# Substitutions in an antibody Fv directed at ribosomal protein uL29

An arginine on a helix of the target, surrounded by exposed phenylalanine and methionine side chains, is the most distinctive residue of this site. The target is large ribosomal subunit protein uL29 from Pseudomonadota, possibly a single domain of it. All structures and binding effects here are computed rather than measured, and may be mistaken.

Target sequence: MKAEELRKKNSKELQQELDELLKEQFKLRMQKGSGQMSNPARFKTVRRDIARIKTIMTEMGNKA

Starting Fv: VH: QVQLVQSGAEVKKPGSSVKVSCKASGGNFNVFDISWVRQAPGQGLEWMGGIDLFFETLNYAQKFQGRVTITADESTSTAYMELSSLRSEDTAVYYCARDDYDYFPLGAFAVWGQGTMVTVSS VL: QSVLTQPPSVSGAPGQRVTISCTGGNSNIGGLGRVHWYQQLPGAAPKLLIYGNDKRPSGVPDRFSGSQSGTSASLAITGLQADDEADYYCQSYDISLSVHFFGGGTQLTVL

HC and LC mark heavy- and light-chain residues, numbered sequentially along each chain; unprefixed residues belong to the target. Initially, HC Asp52 forms a salt bridge with Arg29, against which HC Phe54 and HC Phe55 pack. CDR-H3 lies over Asp19, Leu22, Lys23 and Phe26, and the light chain reaches Gln15, Asp19 and Met57. Each round modifies the working design, the best so far.

## HC Leu32, HC Glu103 and LC Lys96

With leucine in place of HC Phe32, glutamate in place of HC Tyr103 and lysine in place of LC Ser96, the predicted advantage goes to the working design. The original phenylalanine packs on Phe26, the tyrosine grazes it, and the serine rests on Thr58. The variant cannot be placed reliably. Losing aromatic surface beside Phe26 may matter, but no substitution is isolated.

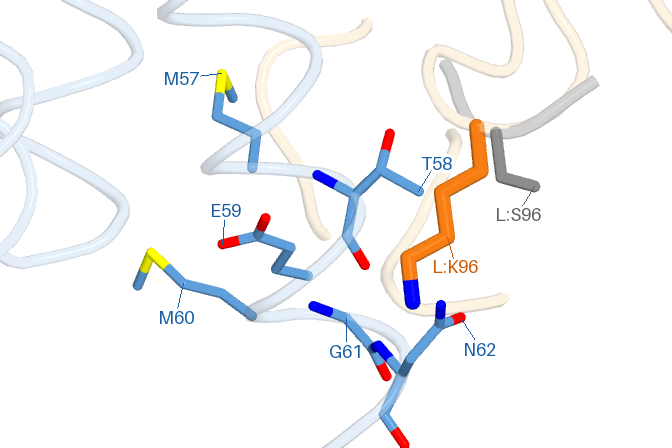
Lysine in place of LC Ser96, overlaid on the earlier pose near Met57, Thr58 and Gly61, with the old side chain gray, the new orange and the target blue. Here and below, any dashes link polar atoms that lie close in one sampled model; a bond that most other predictions lack is treated as absent in the text.

## HC Asn52, HC Tyr54 and HC Tyr55

Asparagine in place of HC Asp52, with tyrosines in place of HC Phe54 and HC Phe55, is predicted to reduce affinity. No dependable pose emerges. Asparagine lacks the charge that pairs with Arg29, and the added hydroxyls may be awkward where the rings meet Phe43.

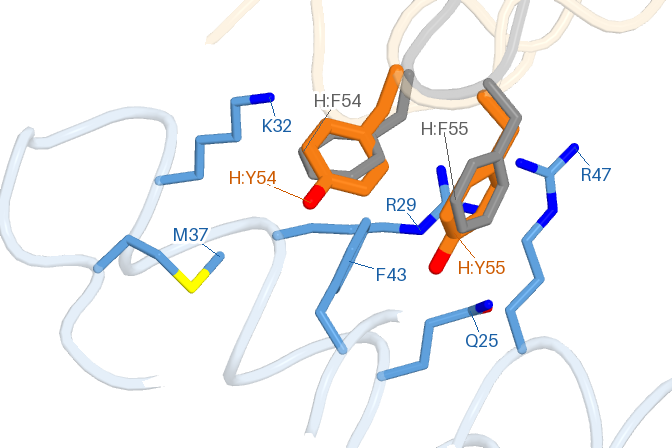
Tyrosines in place of HC Phe54 and HC Phe55, overlaid on the earlier pose near Arg29, Phe43 and Arg47.

## HC Glu57 and LC Asp32

The variant with glutamate in place of HC Thr57 and aspartate in place of LC Leu32 probably binds less well, according to the modelling. The threonine only brushes Arg47, whereas the leucine packs on Met57. The new pose is uncertain, but a carboxylate would be a poor partner for methionine.

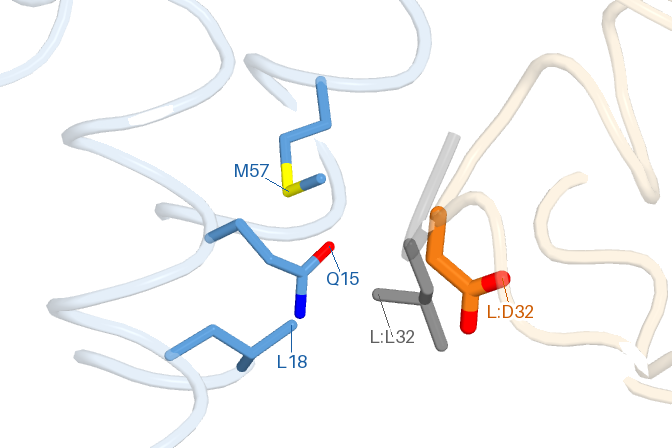
Aspartate in place of LC Leu32, with Gln15, Leu18 and Met57.

## HC Leu52, LC Phe95 and LC Asn96

Leucine in place of HC Asp52, phenylalanine in place of LC Ile95 and asparagine in place of LC Ser96 weaken predicted affinity. Again the placement is unresolved. Leucine cannot form the Arg29 salt bridge, and the larger CDR-L3 side chains may crowd Met57 and Thr58, on which their predecessors pack.

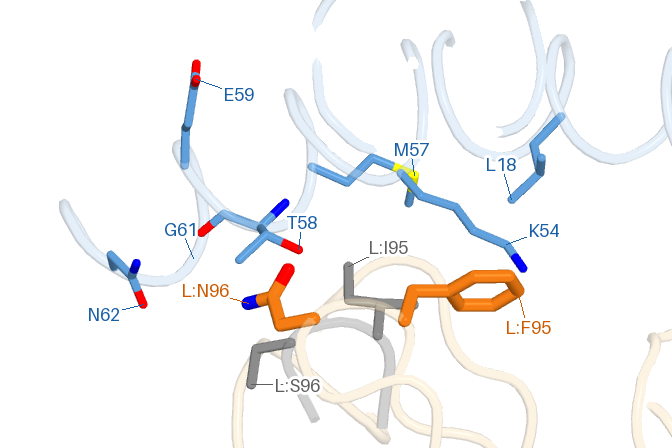
Phenylalanine in place of LC Ile95 and asparagine in place of LC Ser96, overlaid on the earlier pose near Lys54, Met57 and Thr58.

## LC Ala31

Alanine in place of LC Gly31 seems, in the model, to help binding, and enters the working design. The backbone hydrogen bond to Gln15 persists. Elsewhere, HC Tyr101 gains Met30, and HC Pro105 takes over Leu22 from HC Phe104. A methyl group may steady CDR-L1, although the local contacts do not explain the gain.

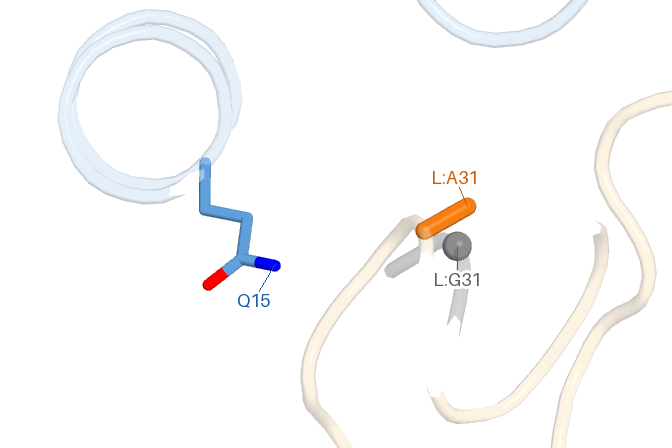
Alanine in place of LC Gly31, beside Gln15.

## HC Asp56

Aspartate in place of HC Glu56 gives a predicted tie, so glutamate stays. Neither touches the target consistently in this pose, which plausibly makes side-chain length immaterial.

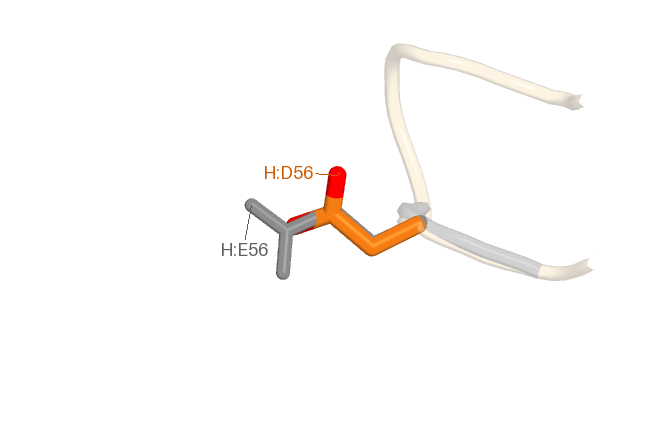
Aspartate in place of HC Glu56, with no target residue close enough to draw.

## HC His52, HC Tyr54 and HC Phe101

Histidine in place of HC Asp52, tyrosine in place of HC Phe54 and phenylalanine in place of HC Tyr101 are predicted to reduce affinity sharply. The original residues engage Arg29, Lys32, Phe43, Phe26 and Met30; the variant has no trustworthy pose. Every replacement of HC Asp52 has removed its charge and fared poorly, suggesting that the salt bridge supports this pose, though other substitutions always accompany it.

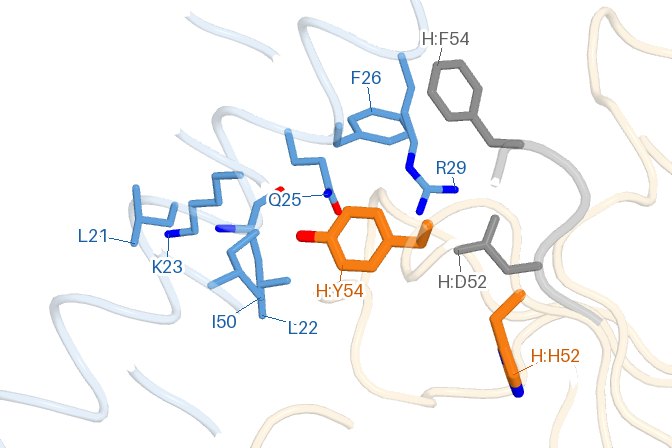
Histidine in place of HC Asp52 and tyrosine in place of HC Phe54, overlaid on the earlier pose near Gln25, Phe26 and Arg29.

## HC Pro32, HC Leu54 and LC Tyr32

The variant with proline in place of HC Phe32, leucine in place of HC Phe54 and tyrosine in place of LC Leu32 is expected to bind better and becomes the working design. The pose shifts. CDR-H1 releases Phe26, Arg29 and Met30. HC position 54 leaves Arg29, Lys32 and Phe43 to pack on Leu18, Leu22, Ile50 and Lys54, its backbone hydrogen-bonding to Gln25. HC Phe55 gains Ile50 and Ala51, HC Glu56 meets Arg29, and LC position 32 moves from Met57 to Leu18.

Covering this aliphatic patch plausibly outweighs the losses, but the credit belongs to the three substitutions jointly.

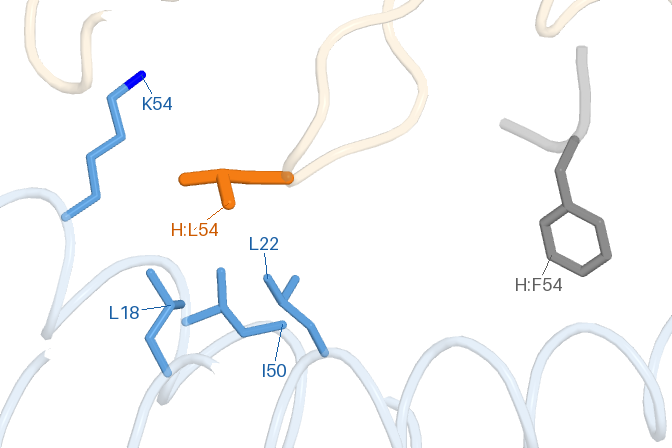
Leucine in place of HC Phe54 near Leu18, Leu22, Ile50 and Lys54, with the old binder overlaid on the new pose.

## HC Asp56 and HC Asn107

Aspartate in place of HC Glu56, with asparagine in place of HC Gly107, greatly weakens predicted affinity. The Arg29 salt bridge survives, and HC position 107 makes no steady contact either way. The Gln25 hydrogen bond passes from HC Leu54 to HC Leu53, HC Phe55 gains Lys54, and HC Phe104 loses Asp19. These changes hardly explain so large a loss; replacing glycine may strain CDR-H3.

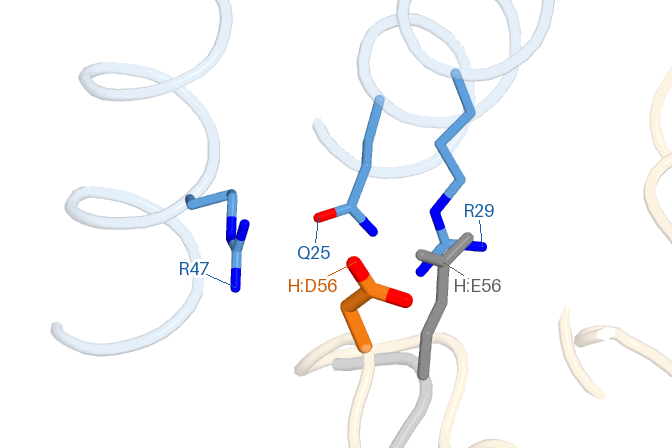
Aspartate in place of HC Glu56, with Gln25, Arg29 and Arg47.

## HC Tyr55, HC Phe101 and HC Pro104

Tyrosine in place of HC Phe55, phenylalanine in place of HC Tyr101 and proline in place of HC Phe104 appear to hurt modelled binding severely. HC Tyr55 trades Ile50 for Lys54, HC Phe101 retains Phe26, and HC Pro104 keeps Lys23 but loses Asp19 and Leu22. Reduced hydrophobic packing is a likely cause, which a new salt bridge from HC Glu56 to Arg47 does not offset.

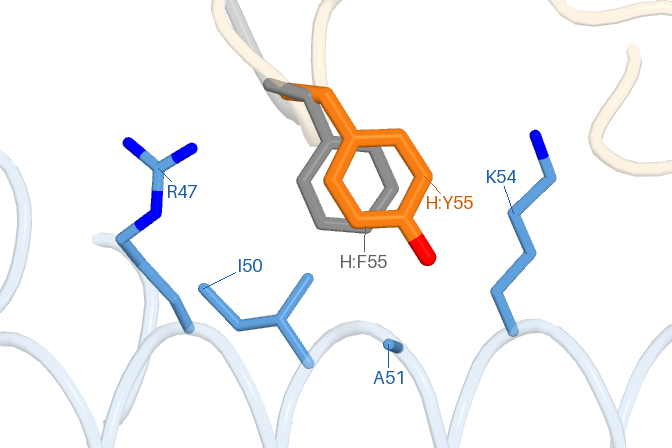
Tyrosine in place of HC Phe55, with Arg47, Ile50, Ala51 and Lys54.

## HC Phe54, HC Asp56 and LC Leu32

With phenylalanine in place of HC Leu54, aspartate in place of HC Glu56 and leucine in place of LC Tyr32, the computed advantage lies with the working design. Phenylalanine keeps the leucine's contacts, so the shifted pose does not require leucine. The shorter acid touches Arg29 without a salt bridge, and LC Leu32 exchanges Leu18 for Met57 and a backbone hydrogen bond to Gln15. Either loss could contribute.

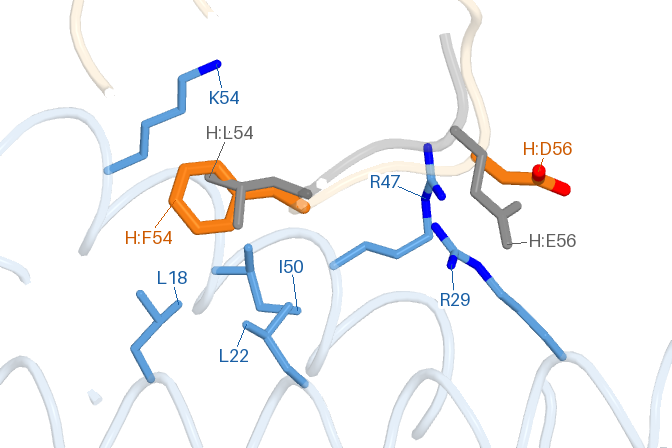
Phenylalanine in place of HC Leu54 and aspartate in place of HC Glu56, with Leu18, Leu22, Arg29 and Ile50.

## HC Ser54, HC Arg104 and LC His96

Serine in place of HC Leu54, arginine in place of HC Phe104 and histidine in place of LC Ser96 are predicted to lower affinity. Serine keeps the backbone bond to Gln25 but none of the packing, and arginine retains only Lys23, a like charge. HC Phe55 also loses Ile50 and Ala51. Histidine packs on Thr58 and HC Asp52 pairs with Lys54, but such gains apparently cannot replace the hydrophobic contacts.

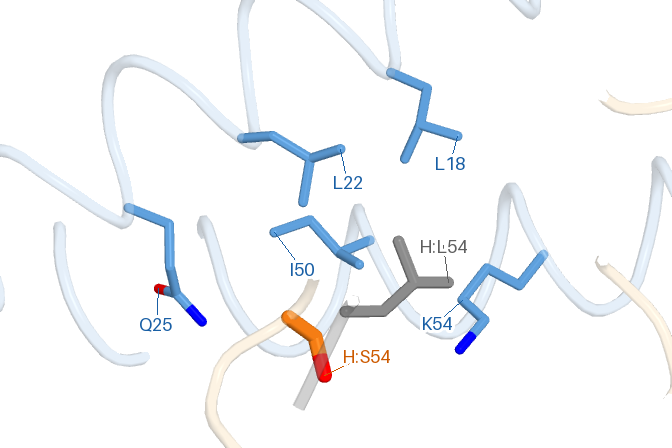
Serine in place of HC Leu54, with Leu18, Leu22, Gln25, Ile50 and Lys54.

## HC Ile28 and HC Asn102

The variant with isoleucine in place of HC Asn28 and asparagine in place of HC Asp102 is expected to bind about equally and is not adopted. Neither original residue contacts the target steadily, and isoleucine adds only a glancing touch on Met30.

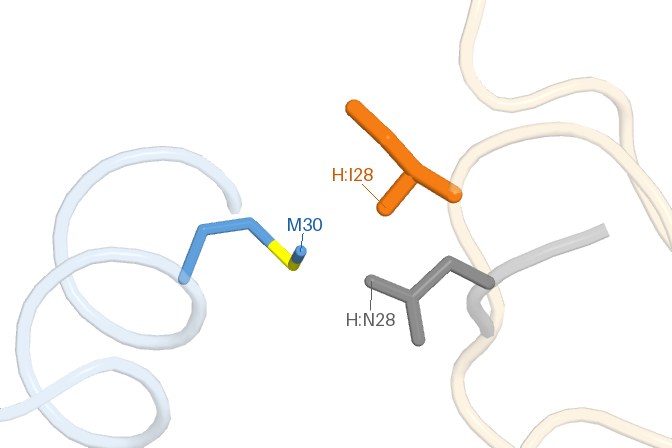
Isoleucine in place of HC Asn28, beside Met30.

## HC Asn102

Asparagine in place of HC Asp102, alone, leaves predicted affinity as it is, and the aspartate remains. Neither engages the target, so this charge appears dispensable. Read with the previous round, the result implies that HC Ile28 also contributes little.

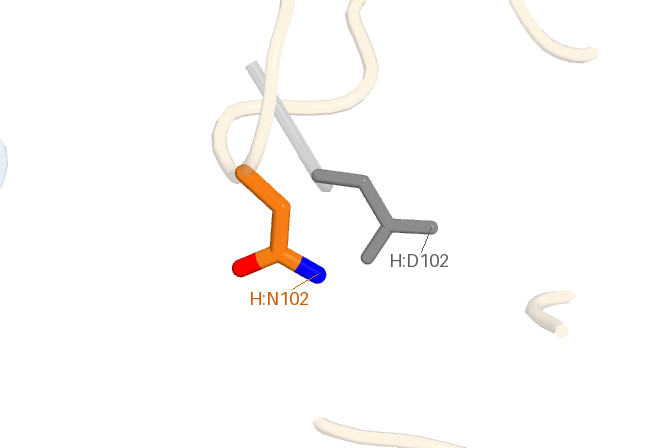
Asparagine in place of HC Asp102, with no target residue close enough to draw.

## HC Ile31 and HC Phe105

Isoleucine in place of HC Val31 and phenylalanine in place of HC Pro105 seem to help computed binding, and both are carried forward. Neither new residue touches the target steadily, although the proline had packed on Phe26. Instead, HC Leu53 gains Leu22, HC Tyr101 moves from Phe26 to Met30, and HC Leu106 takes over Asp19 from HC Phe104, while LC Asn26 loses a hydrogen bond to Gly61. The benefit is presumably indirect, perhaps through loop reshaping.

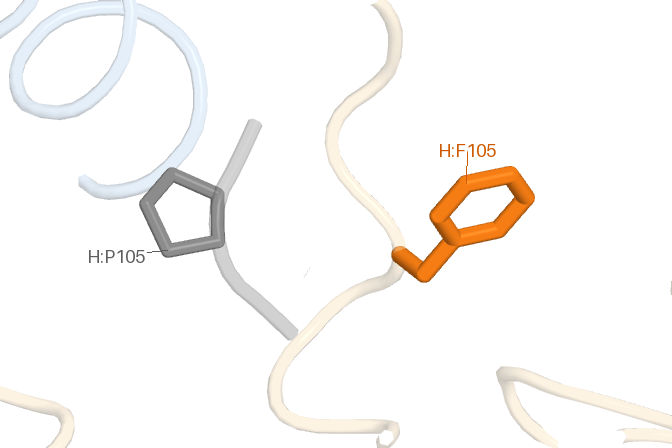
Phenylalanine in place of HC Pro105, with the old binder overlaid on the new pose and no target residue close enough to draw.

## HC Phe54, HC Asp56 and LC Leu32 with HC Ile31 and HC Phe105 present

Phenylalanine in place of HC Leu54, aspartate in place of HC Glu56 and leucine in place of LC Tyr32 now give the working design a large predicted advantage. Phenylalanine loses Leu22, and aspartate pairs with Arg29 but not Arg47, where glutamate reaches both. LC Leu32 packs on Met57, giving up the tyrosine's packing on Leu18 and Leu22 and its hydrogen bond to Asp19. The contacts gained in the previous round also disappear. The penalty may be larger than before because there is more to lose.

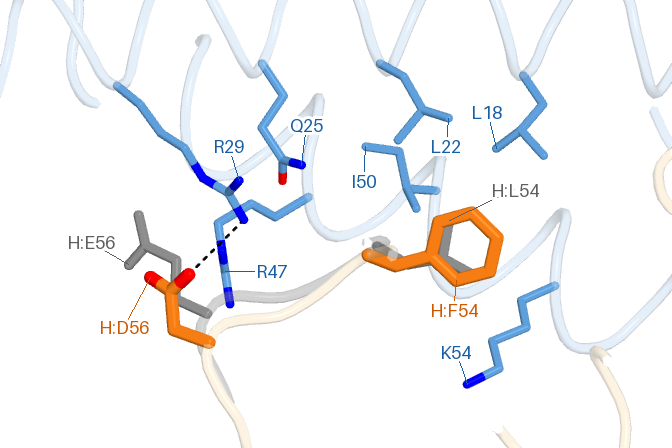
Phenylalanine in place of HC Leu54 and aspartate in place of HC Glu56, with Leu22, Arg29, Arg47 and Ile50.

## What the predictions favor

The best design carries HC Ile31, HC Pro32, HC Leu54, HC Phe105, LC Ala31 and LC Tyr32. It is predicted to bind far better than the starting Fv, with moderate confidence in the interface.

Final Fv: VH: QVQLVQSGAEVKKPGSSVKVSCKASGGNFNIPDISWVRQAPGQGLEWMGGIDLLFETLNYAQKFQGRVTITADESTSTAYMELSSLRSEDTAVYYCARDDYDYFFLGAFAVWGQGTMVTVSS VL: QSVLTQPPSVSGAPGQRVTISCTGGNSNIGAYGRVHWYQQLPGAAPKLLIYGNDKRPSGVPDRFSGSQSGTSASLAITGLQADDEADYYCQSYDISLSVHFFGGGTQLTVL

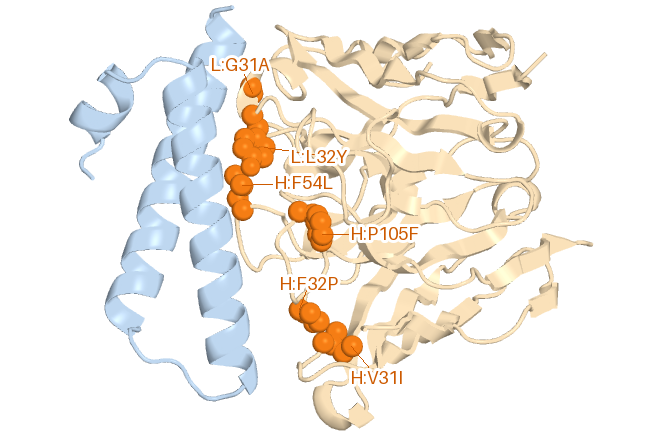
The final complex, with the target pale blue, the binder pale orange and side chains that differ from the start as orange spheres.

The predictions favor hydrophobic cover over Leu18, Leu22, Ile50 and Ala51, supplied by HC Leu53, HC Leu54 and HC Phe55. Aromatic rings extend it: HC Phe104 on Leu22, Lys23 and Phe26, HC Tyr101 on Met30, and LC Tyr32, which combines packing with a hydrogen bond to Asp19. LC Ile95 covers Lys54 and Met57.

Complementary charges surround this core. HC Asp33 pairs with Arg29, the longer HC Glu56 spans Arg29 and Arg47, and LC Arg34 pairs with Asp19. The backbones of LC Ala31 and HC Leu54 bond to Gln15 and Gln25, respectively.

Since most substitutions are tested in groups, the cautions are provisional. The predictions argue against serine at HC position 54, proline or arginine at HC position 104, tyrosine at HC position 55, shortening HC Glu56 once it engages the arginines, and replacing LC Tyr32 with leucine or HC Gly107 with asparagine.